Target, small ribosomal subunit protein bS6: MMAIINPSMEEASVKKLMDQFMSVVTKDGGEVKDIDYWGKRRLAYQINGLDDGFYLVAHFSCTPETCAELDRQMKLSENVVRTKVLREDRR

Starting binder, an 86-residue minibinder: PSPEERAARLAERMVRHSGAPDELLVDLLEEFGPGPDGAEVLFEALFNIVVGVDRAESPEERRRRARAIRRFMRAQDRLAARLAAR

Predicted complex (target, then binder):
Amino acid sequence: MMAIINPSMEEASVKKLMDQFMSVVTKDGGEVKDIDYWGKRRLAYQINGLDDGFYLVAHFSCTPETCAELDRQMKLSENVVRTKVLREDRR
Amino acid sequence: PSPEERAARLAERMVRHSGAPDELLVDLLEEFGPGPDGAEVLFEALFNIVVGVDRAESPEERRRRARAIRRFMRAQDRLAARLAAR
Repeated sequence: MMAIINPSMEEASVKKLMDQFMSVVTKDGGEVKDIDYWGKRRLAYQINGLDDGFYLVAHFSCTPETCAELDRQMKLSENVVRTKVLREDRR
Repeated sequence: PSPEERAARLAERMVRHSGAPDELLVDLLEEFGPGPDGAEVLFEALFNIVVGVDRAESPEERRRRARAIRRFMRAQDRLAARLAAR
């Protein structure tokens, strides 16, 4: 998974938000492998009027149903500017 | 071409040319980025490179793609500065 988070958020708040999202994975027996916080970066092209974004990459495993629920919750959050989830294949 | 196709082509070019000067990489981002879908194309291209690191079949391939990520982010910063100066 890769995401751009609202740059107005402090890093500690981003980590708290991500803990909430990752609880969706762990609740269903999934595994969170790591979350790599890249930090605030300038955007070449504005997104929702924003010139910056907080980038992160997370690795986890989950069922198709859990991935869909995670994606749904992230897209409902006002602080998630962009997200893309790719399910890890256990094969 | 669709935003997905443009993103895939940009990702391939960034990986292939990850050793090139910054100005060439900035030009690549600007070539593929203009239009209403530019932000999506850049995000999708970067995502494709990140996935390529996870799926790399050799350490050399992994290192090449990891370098491409760093170069992409630096080129994006430079492109942002270029566009702001206009």

The site is a face of the target's β-sheet and its adjoining loops. Binder helix 3 lays Phe43, Leu46, Phe47, Val50 and Val51 across a largely hydrophobic patch that includes target Met2, Ile4, Trp38, Tyr55, Val57 and Leu86. Helix 4 runs from target Trp38 past Arg41 and Arg42 to the loop bearing Tyr45, a residue that both helices touch. All structures and binding effects described here are computational predictions, not measurements. Each round alters the baseline, the best design so far.

## Round 1: Ala8Glu

Between the baseline and the Ala8Glu variant, neither is predicted to be the better binder. This helix 1 position has no stable target contact with either side chain, so the added charge presumably has nothing to act on. The starting design remains the baseline.

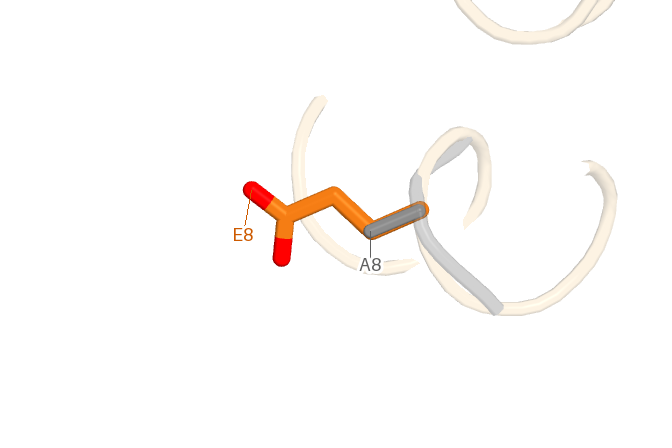
Ala8Glu, with the old side chain gray and the new one orange; target residues, blue in close-ups, are too distant to appear here. These views use one predicted model apiece and draw its polar contacts as dashes; the text goes by what most predictions agree on, which may be fewer bonds.

## Round 2: Gly33Leu + Ala80Tyr

Introducing Gly33Leu + Ala80Tyr sharply lowers predicted affinity. In helix 2, Gly33 only grazes target Tyr45, whereas leucine rests against Ala44 and Tyr45. In helix 4, Tyr80 keeps alanine's contact with target Arg42, adds a hydrogen bond to it and reaches Leu43 and Ala44.

Binder Asp77 gains a salt bridge to target Arg41, but binder Ala39 leaves Ile47, Leu79 leaves Tyr45, and Gln76 loses its hydrogen bond to the Arg42 backbone. The added bulk may disturb the fit around this loop, though neither mutation can be blamed individually.

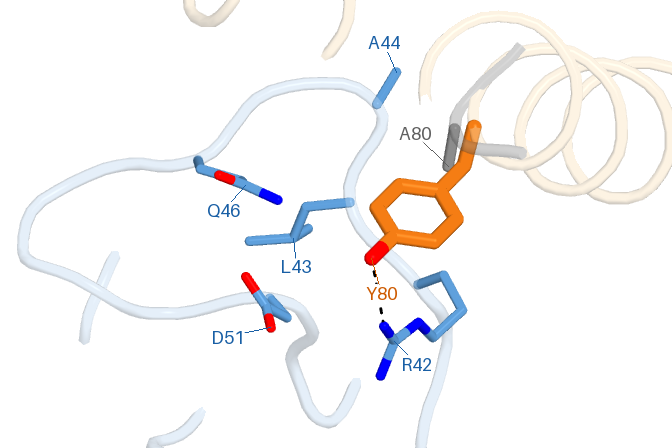
Ala80Tyr with target Arg42, Leu43, Ala44, Gln46 and Asp51.

## Round 3: Glu44Gln + Asp77Glu

Glu44Gln + Asp77Glu, when placed in the baseline, shifts predicted binding favorably. Binder residue 44, in helix 3, still lies against target Lys84 but trades a salt bridge for a hydrogen bond. Residue 77, in helix 4, only brushes target Arg42 before and after.

Binder Glu40 now forms salt bridges with target Arg82 and Lys84. Removing a neighboring negative charge may free it to do so, although the two mutations are not separated. Both are carried forward.

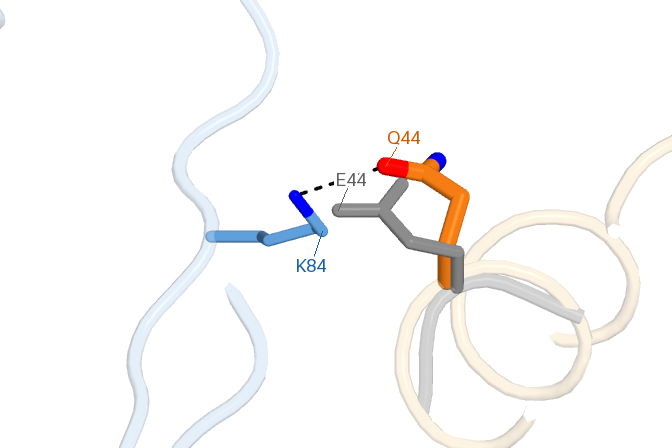
Glu44Gln with target Lys84.

## Round 4: Gly19Arg

What Gly19Arg produces in the model is much weaker binding. Neither residue at this binder loop position holds a target contact, yet the interface rearranges. Binder Leu29 gains packing and a backbone hydrogen bond with target Tyr45, Ala39 moves from Ile47 to Tyr45, and Leu83 loses Tyr45. Glycine permits backbone angles that arginine disfavors, so a reshaped loop may displace the helices.

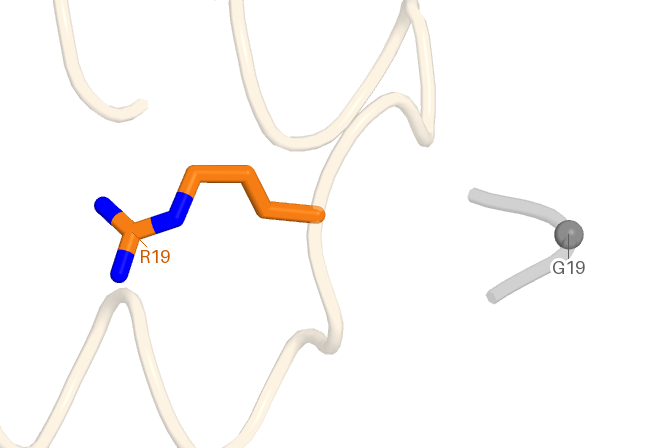
Gly19Arg, with the old binder superimposed on the new pose and no target residue in range.

## Round 5: Pro34Ala

Of the baseline and the Pro34Ala variant, the better predicted binder is the variant. Both residues, in the loop after helix 2, make only glancing contact with target Tyr45, so the contacts do not explain the gain. Relief of proline's backbone constraint is one possibility. Pro34Ala joins the baseline.

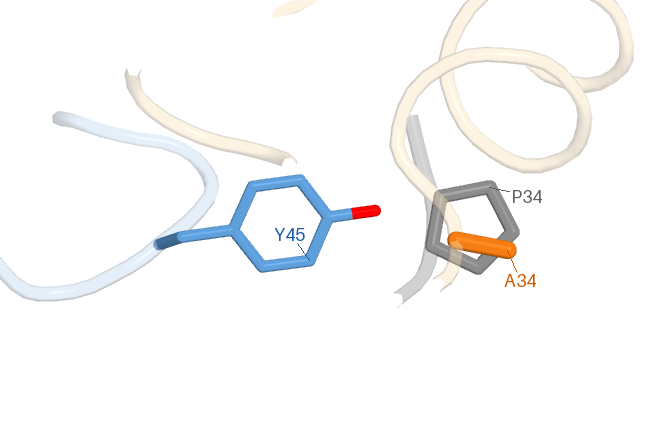
Pro34Ala with target Tyr45.

## Round 6: Arg16Glu + Leu24Arg

Introducing Arg16Glu + Leu24Arg keeps predicted affinity about the same. These positions, in helices 1 and 2, lack persistent target contacts before and after. Binder Asp54 comes near the like-charged target Glu88 without evident net cost. The pair is not retained.

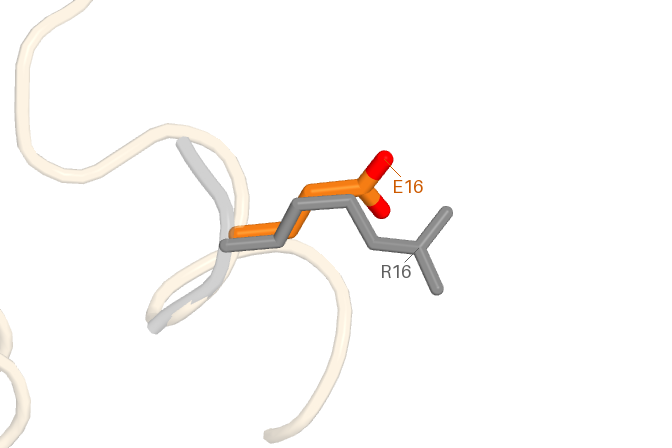
Arg16Glu, with no target residue near enough to draw.

## Round 7: Leu29Gln + Gln44Glu

Placed in the baseline, Leu29Gln + Gln44Glu shifts computed binding very unfavorably. Leu29, in helix 2, lightly touches target Tyr45, and glutamine gives up that contact. Binder residue 44 regains its salt bridge to target Lys84 but no longer packs against it. Binder Met73 also loses target Trp38, and Leu79 loses Tyr45. This round alone cannot apportion the loss between the mutations.

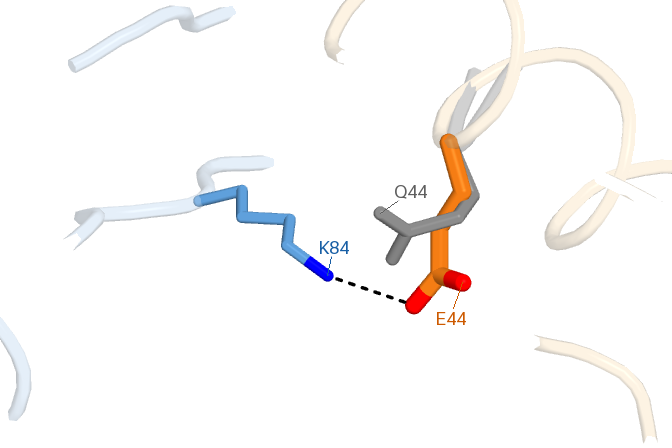
Gln44Glu with target Lys84.

## Round 8: Ala8Glu + Ala66Glu

Ala8Glu + Ala66Glu is expected to produce essentially unaltered binding. Neither the helix 1 nor the helix 4 position engages the target as alanine or glutamate, and the new carboxylates probably face solvent. The baseline stands.

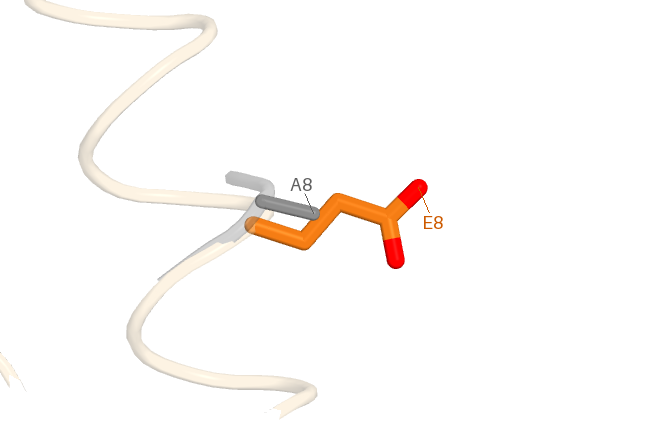
Ala8Glu, with no target residue within drawing distance.

## Round 9: Val26Ala + Ile69Val

Between the baseline and the Val26Ala + Ile69Val variant, the baseline is by far the better predicted binder. Position 26, in helix 2, stays off the target, while Val69, in helix 4, meets target Trp38 as isoleucine does. Binder Leu79 and Leu83 both lose target Tyr45, and Ala39 picks it up. Both mutations remove hydrophobic volume, and either could loosen the packing that positions helix 4.

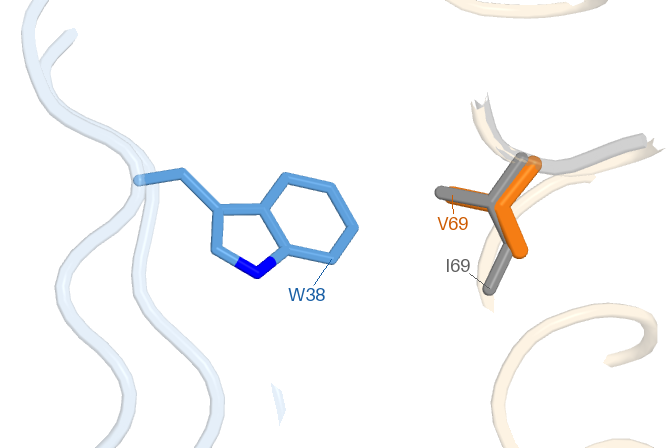
Ile69Val with target Trp38.

## Round 10: Leu29Gln

Introducing Leu29Gln alone greatly lowers modelled affinity, so the loss in round 7 need not involve Gln44Glu. The light contact with target Tyr45 again disappears. Binder Phe32 settles on target Ala44 and Tyr45, Ala39 switches from Ile47 to Tyr45, Gln76 loses Leu43, and Leu79 loses Tyr45. Despite its marginal direct contact, leucine may organize the nonpolar surroundings of Tyr45 in a way a polar amide cannot.

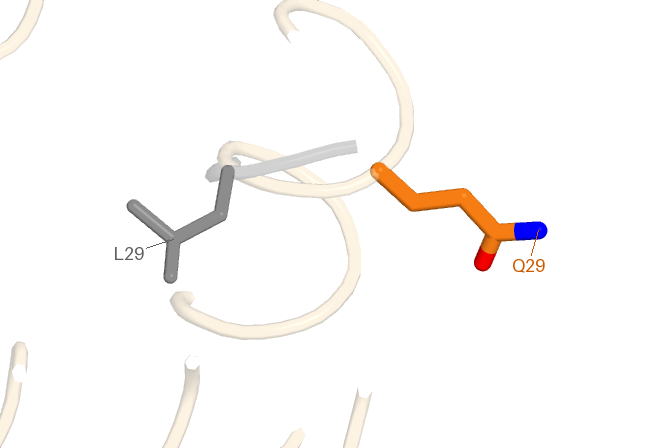
Leu29Gln, with the old binder overlaid on the new pose and no target residue close enough to show.

## Round 11: Leu83Gln

Leu83Gln, when placed in the baseline, shifts predicted binding unfavorably. Leu83, near the end of helix 4, lies against target Tyr45, whereas glutamine only skims Ala44 and Tyr45. Binder Ala39 also loses target Ile47. A nonpolar side chain appears to be the better partner for the tyrosine ring.

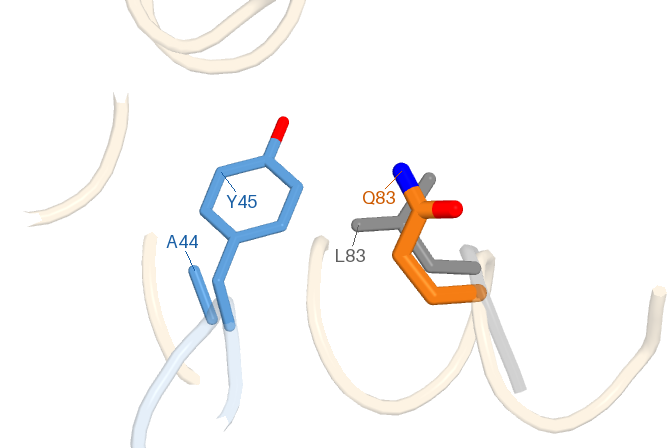
Leu83Gln with target Ala44 and Tyr45.

## Round 12: His17Asn

What His17Asn produces is about the same computed binding. Neither side chain at this helix 1 position contacts the target consistently. Binder Asp54 again approaches target Glu88 with no apparent penalty. The mutation is not kept.

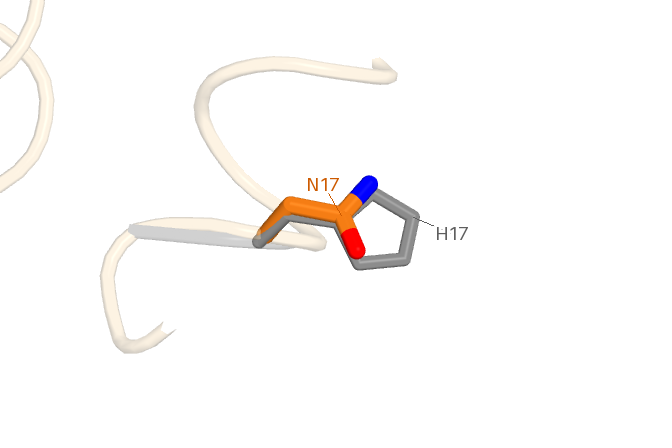
His17Asn, with no target residue in range.

## Round 13: Leu29Gln + Arg71Thr

Of the baseline and the Leu29Gln + Arg71Thr variant, the baseline is predicted to bind far better. Position 71, in helix 4, has no stable target contact in either form, and residue 29 again withdraws from target Tyr45. Binder Phe32 and Ala39 move onto Tyr45 as Leu79 leaves it, Ala39 loses target Ile47, and Gln44 loses its hydrogen bond to target Lys84. The resemblance to round 10 points to Leu29Gln.

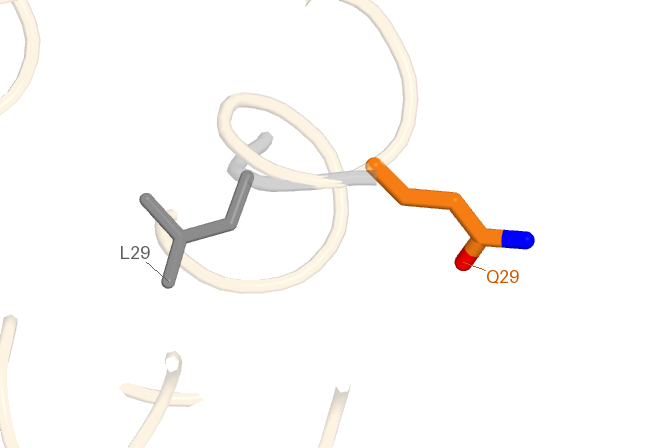
Leu29Gln, with no target residue near enough to draw.

## Round 14: Arg71Thr

Introducing Arg71Thr alone leaves expected affinity roughly unchanged. The position remains off the interface, and only the contact of binder Gln76 with target Leu43 is lost. This supports Leu29Gln as the cause of the previous result. The baseline keeps Arg71.

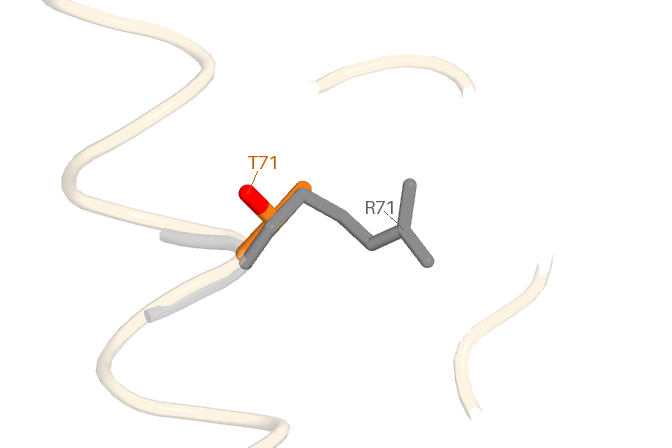
Arg71Thr, with no target residue close enough to appear.

## Round 15: Leu29Ile + Ile69Tyr

In the baseline, Leu29Ile + Ile69Tyr causes a large unfavorable shift in predicted binding. Ile29 lacks leucine's slight contact with target Tyr45, while Tyr69 still rests on target Trp38. Binder Glu77 gains a salt bridge to target Arg41, but Gln76 loses both its hydrogen bond to the Arg42 backbone and its contact with Leu43. Either β-branching at position 29 or the large ring at 69 could shift helix 4.

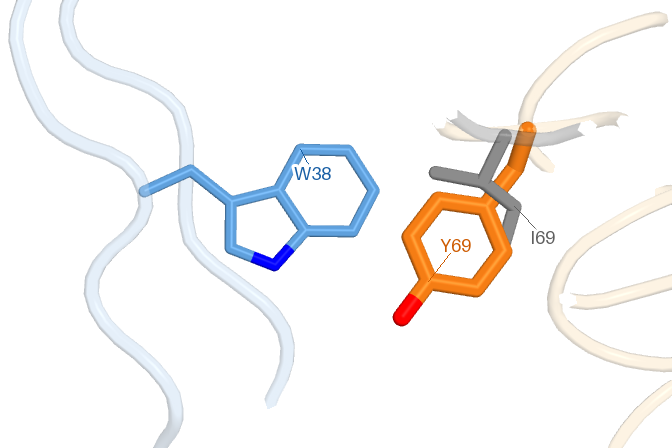
Ile69Tyr with target Trp38.

## Round 16: Gly38Ile

What Gly38Ile produces is far weaker modelled binding. Gly38, early in helix 3, scarcely reaches target Tyr45. Isoleucine packs against that residue, while binder Gln76 loses target Leu43. The latter loss is tolerated in round 14, so the contacts alone do not explain the drop. A branched side chain may crowd Tyr45 or strain the start of the helix.

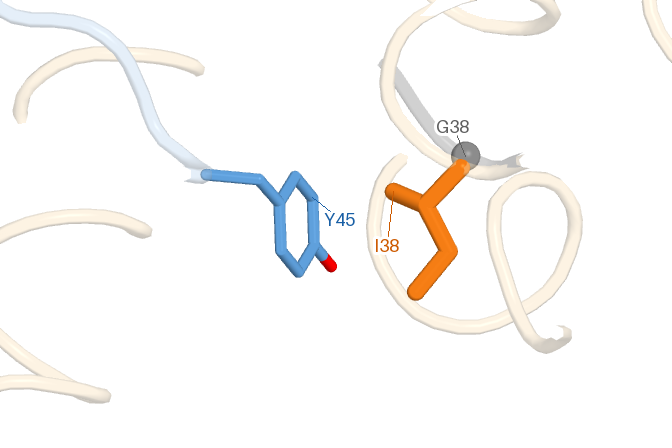
Gly38Ile with target Tyr45.

## Final design and interface preferences

The best design carries Glu44Gln + Asp77Glu from round 3 and Pro34Ala from round 5. It is predicted to bind better than the start, with a confidently modelled interface.

Final binder: PSPEERAARLAERMVRHSGAPDELLVDLLEEFGAGPDGAEVLFQALFNIVVGVDRAESPEERRRRARAIRRFMRAQERLAARLAAR

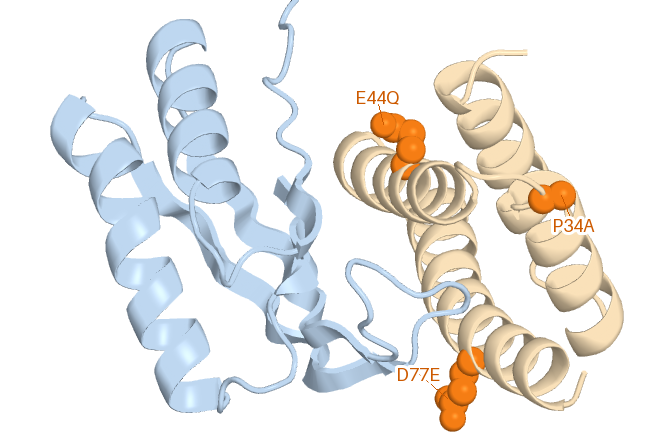
The final complex, with the target pale blue, the binder pale orange and the side chains that differ from the start as orange spheres.

The favored models cover the target's sheet with nonpolar binder residues Phe43, Leu46, Phe47, Val50, Val51, Ile69 and Met73. Binder Asp54 hydrogen-bonds to target His59, and Gln76 to target Tyr55 and the Arg42 backbone. Of these positions only 69 is varied, and both valine and tyrosine fare poorly, each alongside another mutation.

At the target's Tyr45 loop, binder Ala39, Leu42, Leu79 and Leu83 supply the packing. Here the predictions favor leucine at 29 and 83, glycine at 38, and alanine over proline at 34. Beside target Arg82 and Lys84, they favor neutral Gln44 near acidic Glu40, a gain seen only together with Glu77.

The predictions disfavor glutamine in place of those two leucines, replacing loop Gly19 with arginine, and adding bulk at 38 or at 33 and 80 together, even when new contacts form. The substitutions tried at binder positions 8, 16, 17, 24, 66 and 71, away from the interface, make little predicted difference.